# A nanobody against a Thermofilum nucleotidyltransferase domain

The binder covers a surface of helices, a strand edge and an aromatic loop on the polymerase beta nucleotidyltransferase domain-containing protein from Thermofilum sp.

Target sequence: MDREILKIIRNSILDVAERYNIEIDRIILFGSRARGDHREDSDWDILIIVRDFYGKRVLDDFWLDVKRKLVGEGIISEILVVDREKYERYRHLTGFVYYWAEKEGILVT

Starting nanobody: QVKLQQSGGGLVQPGGSLRLSCAASESILNLDATGWYRQAPGNQRELVATIFKDGSLYYADSVKGRFTISRDNAKNTVYLQMNNLEPGDTAVYYCNLLKENPSHGLDEYWGQGTQVTVSS

The predicted pose of the binder on its target:
Amino acid sequence: MDREILKIIRNSILDVAERYNIEIDRIILFGSRARGDHREDSDWDILIIVRDFYGKRVLDDFWLDVKRKLVGEGIISEILVVDREKYERYRHLTGFVYYWAEKEGILVT
Amino acid sequence: QVKLQQSGGGLVQPGGSLRLSCAASESILNLDATGWYRQAPGNQRELVATIFKDGSLYYADSVKGRFTISRDNAKNTVYLQMNNLEPGDTAVYYCNLLKENPSHGLDEYWGQGTQVTVSS
Repeated sequence: MDREILKIIRNSILDVAERYNIEIDRIILFGSRARGDHREDSDWDILIIVRDFYGKRVLDDFWLDVKRKLVGEGIISEILVVDREKYERYRHLTGFVYYWAEKEGILVT
Repeated sequence: QVKLQQSGGGLVQPGGSLRLSCAASESILNLDATGWYRQAPGNQRELVATIFKDGSLYYADSVKGRFTISRDNAKNTVYLQMNNLEPGDTAVYYCNLLKENPSHGLDEYWGQGTQVTVSS
């Protein structure tokens, strides 16, 4: 079940990214579902690392369309998008989700 | 738009002290991190110290025990107290304020920079 939902999440993200000409670097599941301490109704916490900074407006629109596509699949999600440069710059700071996604996350692609 | 005004800095002898200030034009209570970076000529900008929203602290190994970061939320100001300064601390110091944004990562706000020079 979780593998099928992750496949839907992955394919949805890749489909939207193609429409925006965005290159995906990595997709990471994090949070309770990655740790294995989730409830059945827990959100899907997803970090999307994109290759470049495509601009605030482009990334905001991409994020929204990913959220909308997942809602259409019946998936309640928390989607975070970051470019690789910002991820690398701040991934060592324990106060940010990037640290925990790298430490505890599961690579979806 | 958040604006940052840095103050402090200057020329100091080895072993001396300086306090840097960074005043924000808006409340810092909702920011996810506030901190200080430095950049010496020919080098990349490097992290010095960070204070997170929950009050937890980070210090680079090179400054531990000598530098103290703090904030005054009522004044929307972040401070860096630098003691026992060494020539290797010579750099332009930048304050940095960060707010997480789910759709494009982080909103970053940078101060104008202030020169700290430790005479050799």

Numbering is sequential along each chain, without an antibody scheme. The binder's CDR1 and CDR2 meet the target loop around Phe96, while CDR3 runs past target Tyr90, Val81 and Asp60. All structures and binding outcomes here are computed, and none has been measured. Each design is made from and compared with the working design, the best so far.

## CDR3 and the aromatic patch

The first design puts lysine in place of Leu98, arginine in place of Glu100 and tyrosine in place of Glu108. Leu98 and Glu100 touch target Phe96, Leu98 also meets Tyr90, and Glu108 bonds to target Arg89 and Tyr90. The modeled complex suggests much looser binding. No reliable pose emerges, though positive charge against aromatic rings and a lost salt bridge are plausible costs.

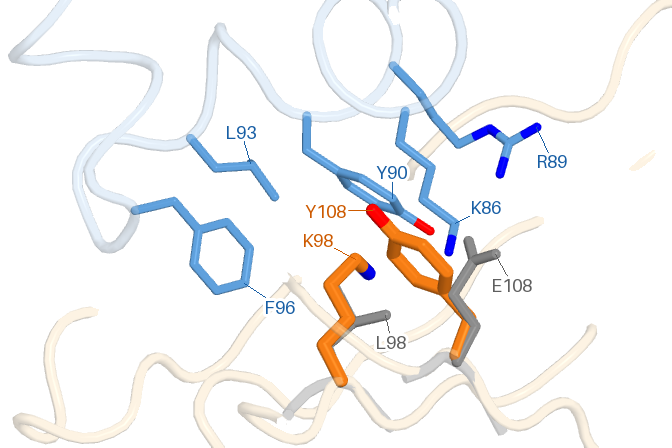
Lys98 and Tyr108 are laid onto the earlier pose near target Arg89, Tyr90 and Phe96, with old side chains gray, new ones orange and target residues blue. Each close-up shows one of several predicted models, with close polar atoms joined by dashes; only those that persist from model to model count as bonds in the text.

Next comes tryptophan in place of Leu106, which lies against target Tyr90, Phe96 and Tyr98. Carrying this edit, the binder is expected to attach less firmly. Its placement is uncertain, and the large ring may not fit.

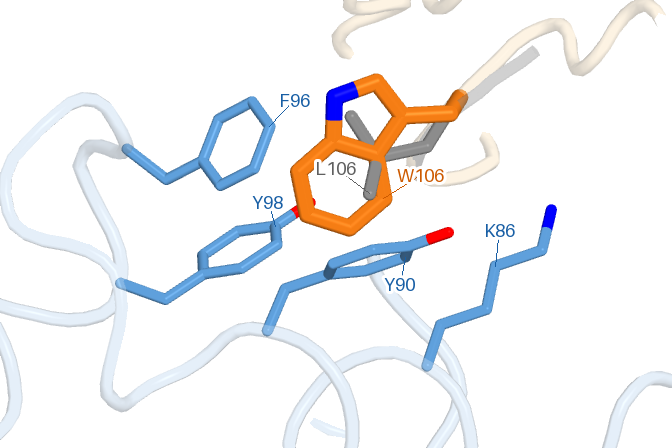
Tryptophan replaces Leu106 near target Tyr90, Phe96 and Tyr98.

## CDR2 and the strand edge

This design has histidine in place of Phe52, glutamate in place of Tyr58 and arginine in place of Pro102. Phe52 rests on target Leu93 and Gly95, Tyr58 has no lasting contact, and Pro102 touches target Trp63 and pairs backbones with Val81. The predicted result is a large gain, making this the working design. His52 keeps the old contacts, Glu58 hydrogen-bonds to the target Thr94 backbone, and Arg102 adds packing on target Leu80 and a salt bridge to Glu78. The new polar contacts may help, but the credit cannot be divided.

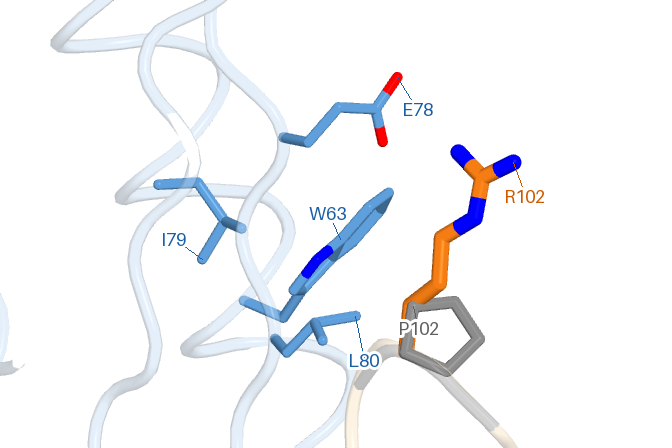
Arginine replaces Pro102 beside target Trp63, Glu78 and Leu80.

The next edit is histidine in place of Asn101, which only grazes target Asp60 and Val81. So edited, the binder is predicted to bind more strongly, and the edit is kept. His101 merely brushes Val81, so contacts do not explain the gain.

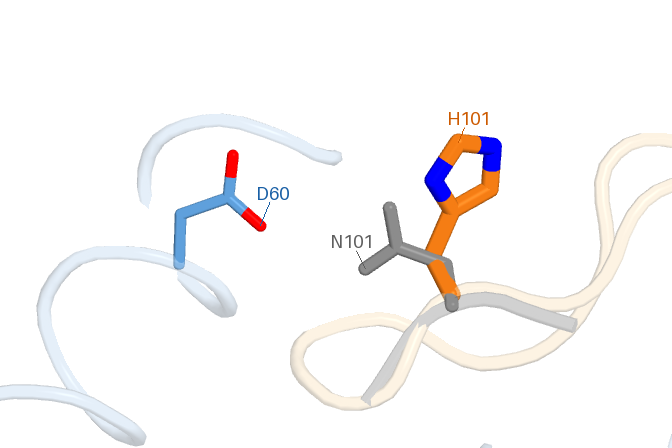
Histidine replaces Asn101 near target Asp60.

With leucine in place of Arg102, the partner of target Glu78, computed binding is about unaltered, and the working design stays. Leucine packs on target Trp63 and Leu80 and keeps the Val81 backbone bond, suggesting that the salt bridge is dispensable.

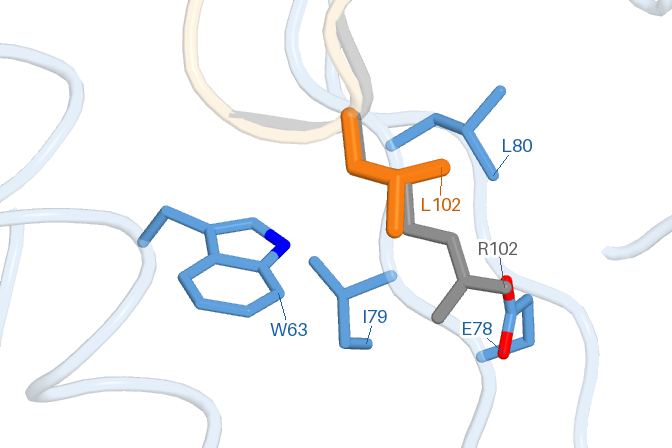
Leucine replaces Arg102 beside target Trp63, Glu78 and Leu80.

Another design combines tryptophan in place of Arg102, threonine in place of Leu106 and serine in place of Asp107. The old residues meet target Glu78, the aromatic patch and Lys56, respectively. The model suggests no real change in binding, and nothing carries forward. Trp102 lies on target Glu78 and Leu80, Thr106 hydrogen-bonds to target Tyr98, and Ser107 loses touch. New contacts may offset the lost salt bridges.

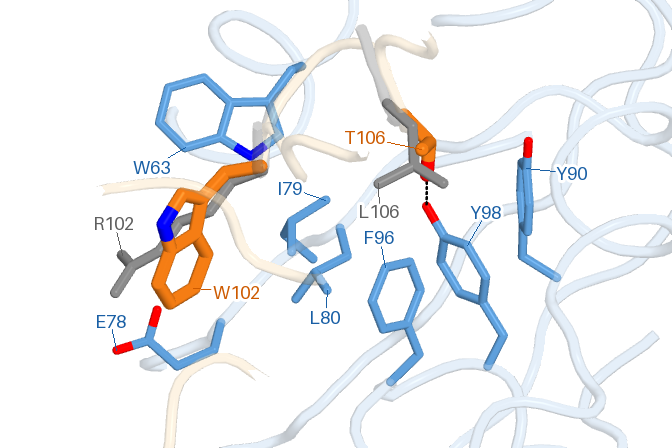
Trp102 and Thr106 are shown with target Glu78, Leu80, Tyr90 and Tyr98.

## The target loop and its neighboring helices

Here the edits are isoleucine in place of Asp32, which touches target Phe96, and glutamine in place of Glu58, which holds target Leu93 and Thr94. The binder is expected to attach less firmly. Ile32 still meets Phe96 and Gln58 still bonds to Thr94, but binder Ala33 and His52 lose packing on the loop. Either edit could be unsettling that fit.

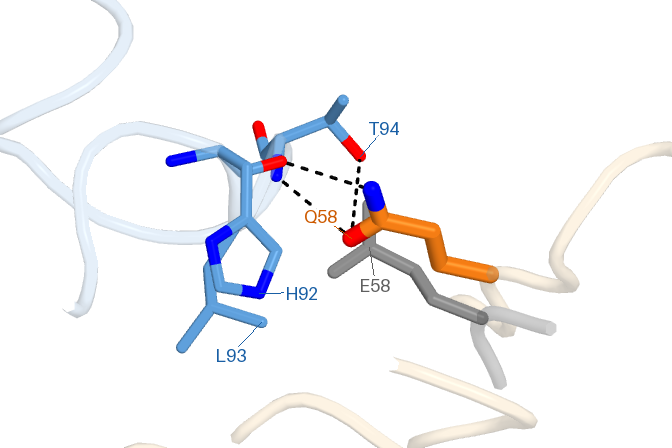
Glutamine replaces Glu58 beside target His92, Leu93 and Thr94.

Glycine in place of Arg102 comes with leucine in place of Ser103. Arg102 bonds to target Glu78 and Val81, and Ser103 to target Asp60. The predicted result is a large loss. Gly102 makes no stable contact, even through its backbone, and Leu103 touches only target Trp63. A more flexible loop stripped of these bonds probably sits poorly.

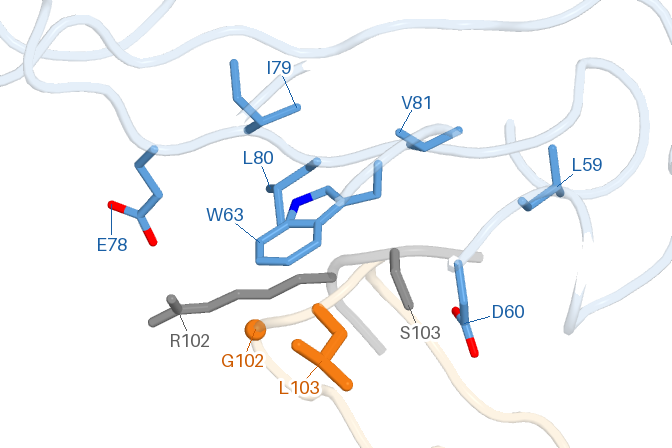
Gly102 and Leu103 are shown with target Asp60, Trp63, Glu78 and Val81.

The next design puts isoleucine in place of Leu98, aspartate in place of Ser103 and alanine in place of Asp107. The originals contact target Tyr90 and Phe96, Asp60 and Trp63, and Lys56, respectively. It is predicted to bind far less strongly. No dependable pose is found, and repulsion between Asp103 and target Asp60 is one possible cause.

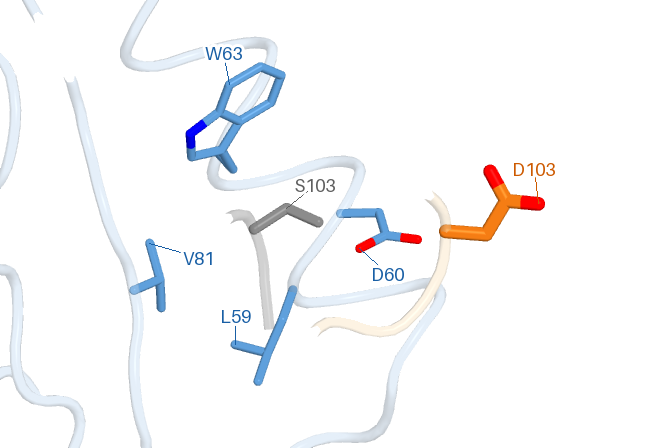
Aspartate in place of Ser103 is laid onto the earlier pose near target Asp60 and Trp63.

With valine in place of Leu106, against target Tyr90, Phe96 and Tyr98, computed binding is essentially unaltered, and leucine stays. Valine reaches the same rings, so this site seems to accept a smaller side chain more readily than a larger one.

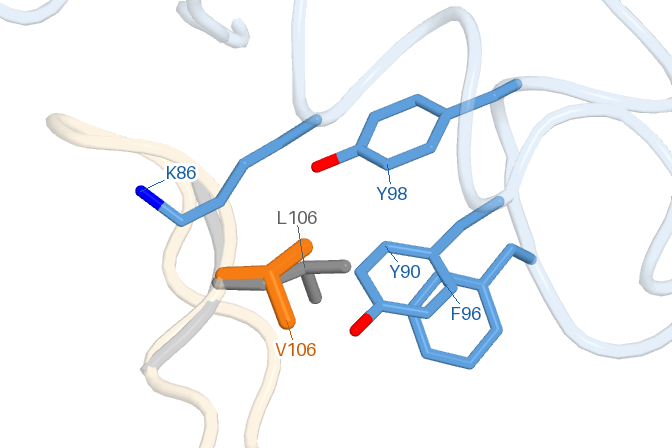
Valine replaces Leu106 among target Tyr90, Phe96 and Tyr98.

Then comes lysine in place of His101, which skims target Val81. The modeled complex suggests looser binding. Lysine is just as peripheral, but binder His52 loses its bond to the target Gly95 backbone. Position 101 may act indirectly through loop shape.

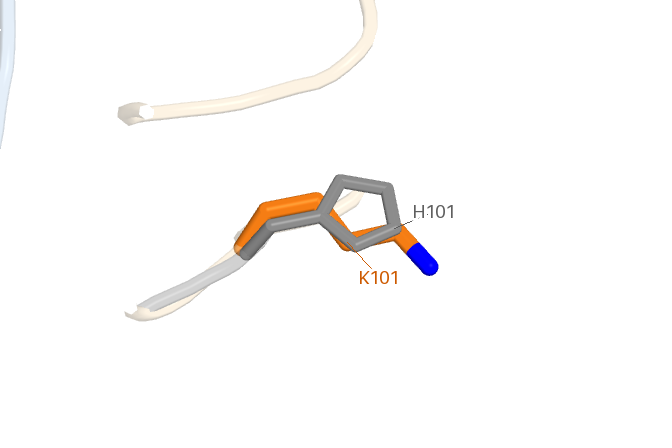
Lysine replaces His101, with no target residue close enough to draw.

Tyrosine in place of His52 joins asparagine in place of His101 and proline in place of Arg102. The old residues touch target Leu93, Gly95 and Phe96, the fringe of Val81, and Glu78, respectively. The binder is expected to attach about as firmly, so the working design stands. Tyr52 bonds to the target Thr94 and Gly95 backbone, and Pro102 keeps the Val81 pairing. Tyrosine may compensate for giving up His101.

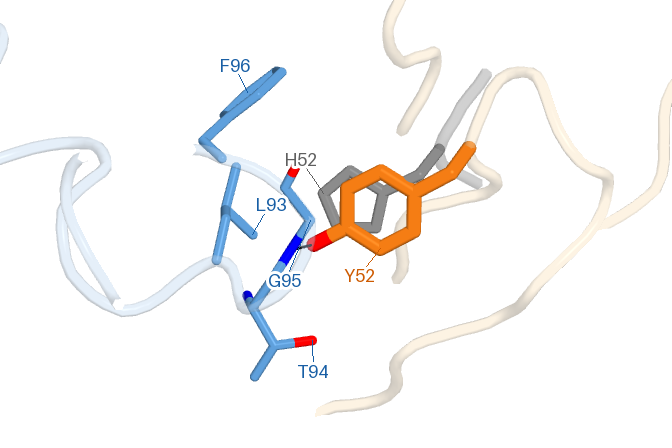
Tyrosine replaces His52 along target Leu93, Thr94, Gly95 and Phe96.

For asparagine in place of Asp32, next to target Phe96, the predicted result is a large loss. Asn32 keeps that contact and bonds to the target Gly95 backbone, while binder His52 loses its hold on Gly95 and Ala33 leaves Phe96. The new bond may come at its neighbors' expense.

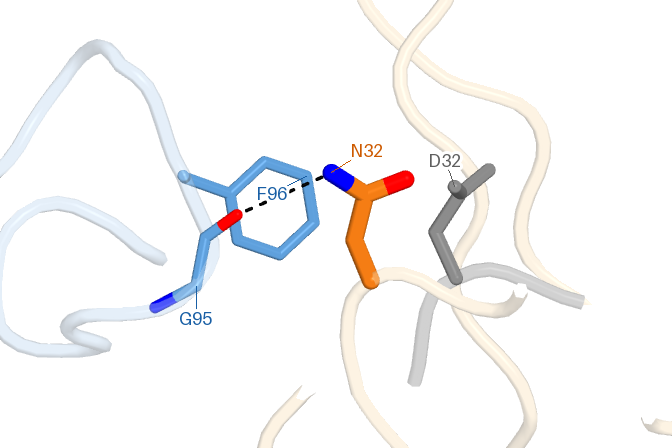
Asparagine replaces Asp32 beside target Gly95 and Phe96.

## The middle of CDR3

This design has tyrosine in place of Arg102 and glutamine in place of Gly105. Both old residues pair backbones with target Val81, and Arg102 also reaches Glu78. It is predicted to bind much less strongly. The pose shifts: Tyr102 loses steady contact, Gln105 turns to target Lys56 and Asp60, and binder His104 takes over the Val81 pairing. Since position 102 can accommodate tryptophan, crowding at 105 is a reasonable but untested explanation.

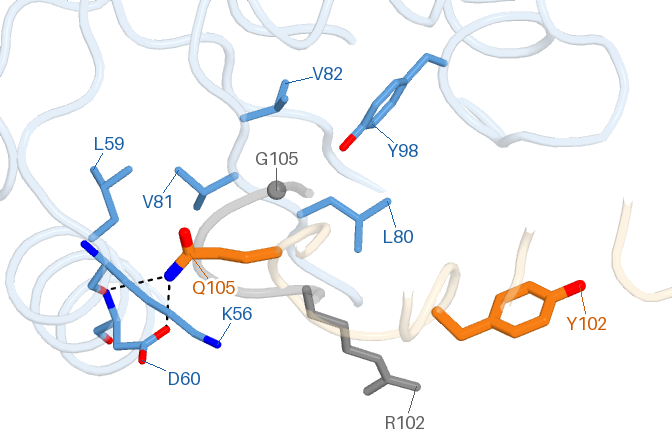
Tyr102 and Gln105 are shown with target Lys56, Asp60 and Val81.

With tryptophan in place of Asp107, the salt-bridge partner of target Lys56, computed binding is reduced. Trp107 hardly reaches the lysine, and binder Arg102 loses its link to target Glu78. Serine was tolerated here alongside other edits, so bulk may matter more than the missing charge.

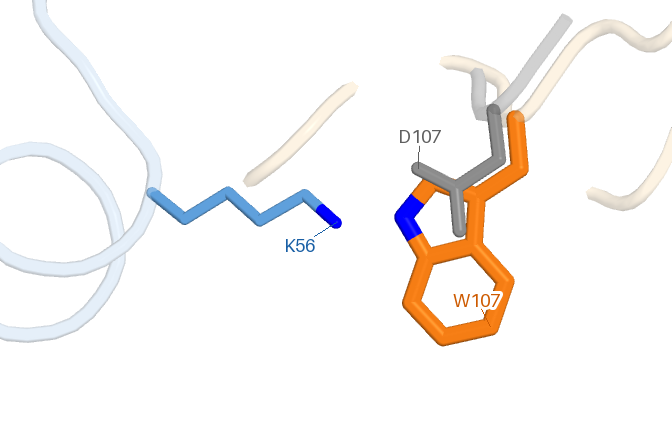
Tryptophan replaces Asp107 near target Lys56.

## Around target Gly95 and Phe96

Tyrosine in place of His52 now accompanies leucine in place of Glu100. Both old residues touch target Phe96, and His52 also meets Leu93 and bonds to Gly95. The model suggests tighter binding, and this becomes the working design. Tyr52 adds a bond to the target Thr94 backbone, and Leu100 packs on target Phe96 and Tyr98, although Arg102 loses its salt bridge. A hydroxyl facing backbone and a nonpolar chain facing rings both seem suitable, but neither is tested alone.

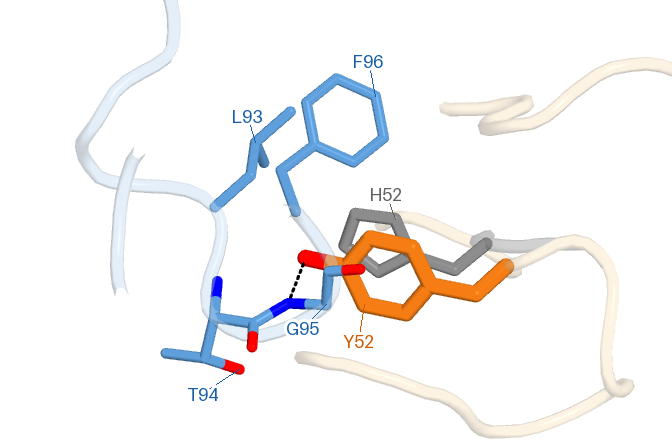
Tyrosine replaces His52 against target Leu93, Thr94, Gly95 and Phe96.

The following design puts leucine in place of Tyr52, tyrosine in place of Glu58 and phenylalanine in place of Leu100. Tyr52 and Glu58 bond to target Thr94, and Leu100 lies on target Phe96 and Tyr98. The binder is expected to attach far less firmly. Leu52 and Tyr58 make no hydrogen bonds to the loop, and Phe100 trades Phe96 for target Leu80 and Val97. A weakened grip on the loop is the likely cost.

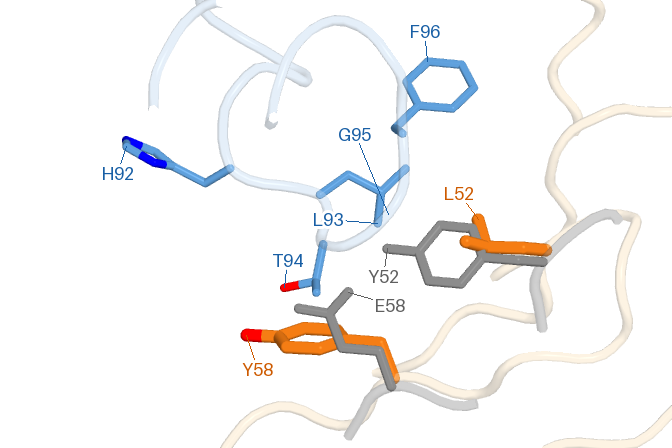
Leu52 and Tyr58 are shown along the target loop from His92 to Phe96.

Proline in place of Asp32 is paired with phenylalanine in place of Tyr52. Both originals touch target Phe96, and Tyr52 bonds to the Thr94 and Gly95 backbone. The predicted result is a loss. Pro32 still meets Phe96, but Phe52 loses that contact and the bonds. Either the missing hydroxyl or a stiffer CDR1 could be responsible.

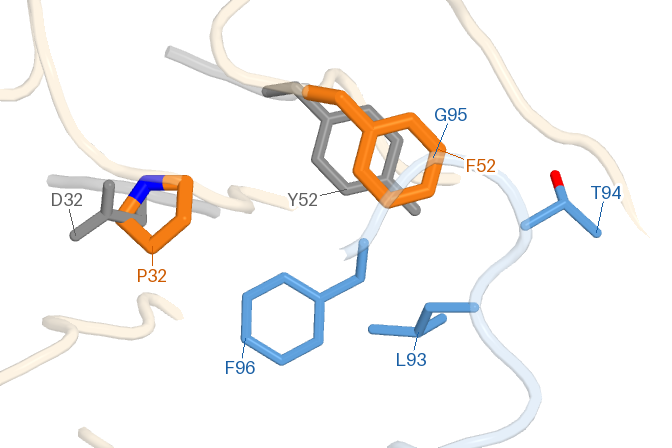
Pro32 and Phe52 are shown with target Thr94, Gly95 and Phe96.

## What this surface favors

The best design carries Tyr52, Glu58, Leu100, His101 and Arg102. It has a confidently modeled interface and is predicted to bind far better than the start.

Final nanobody: QVKLQQSGGGLVQPGGSLRLSCAASESILNLDATGWYRQAPGNQRELVATIYKDGSLEYADSVKGRFTISRDNAKNTVYLQMNNLEPGDTAVYYCNLLKLHRSHGLDEYWGQGTQVTVSS

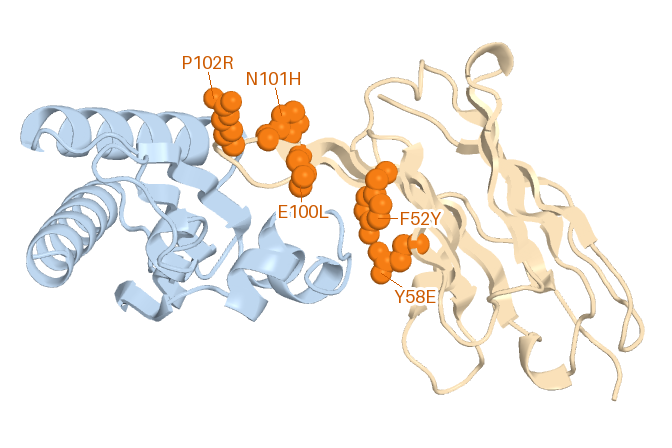
The final complex shows the target in pale blue, the binder in pale orange and the changed side chains as orange spheres.

The predictions favor moderately sized nonpolar side chains at binder positions 98, 100 and 106, against target Tyr90, Phe96 and Tyr98. They also favor hydrogen-bonding groups along target Thr94 and Gly95, supplied by Tyr52 and Glu58, with Asp32 retained beside target Phe96.

In CDR3, the favored designs keep the backbones of position 102 and Gly105 paired with target Val81, Ser103 bonded to target Asp60, and Glu108 facing target Arg89. Position 102 accepts varied side chains, while 101 prefers histidine for reasons the contacts leave open. The predictions argue against tryptophan at 106 or 107, asparagine at 32, lysine at 101, and combinations that disturb the Val81 pairing or remove the bonds to the target loop.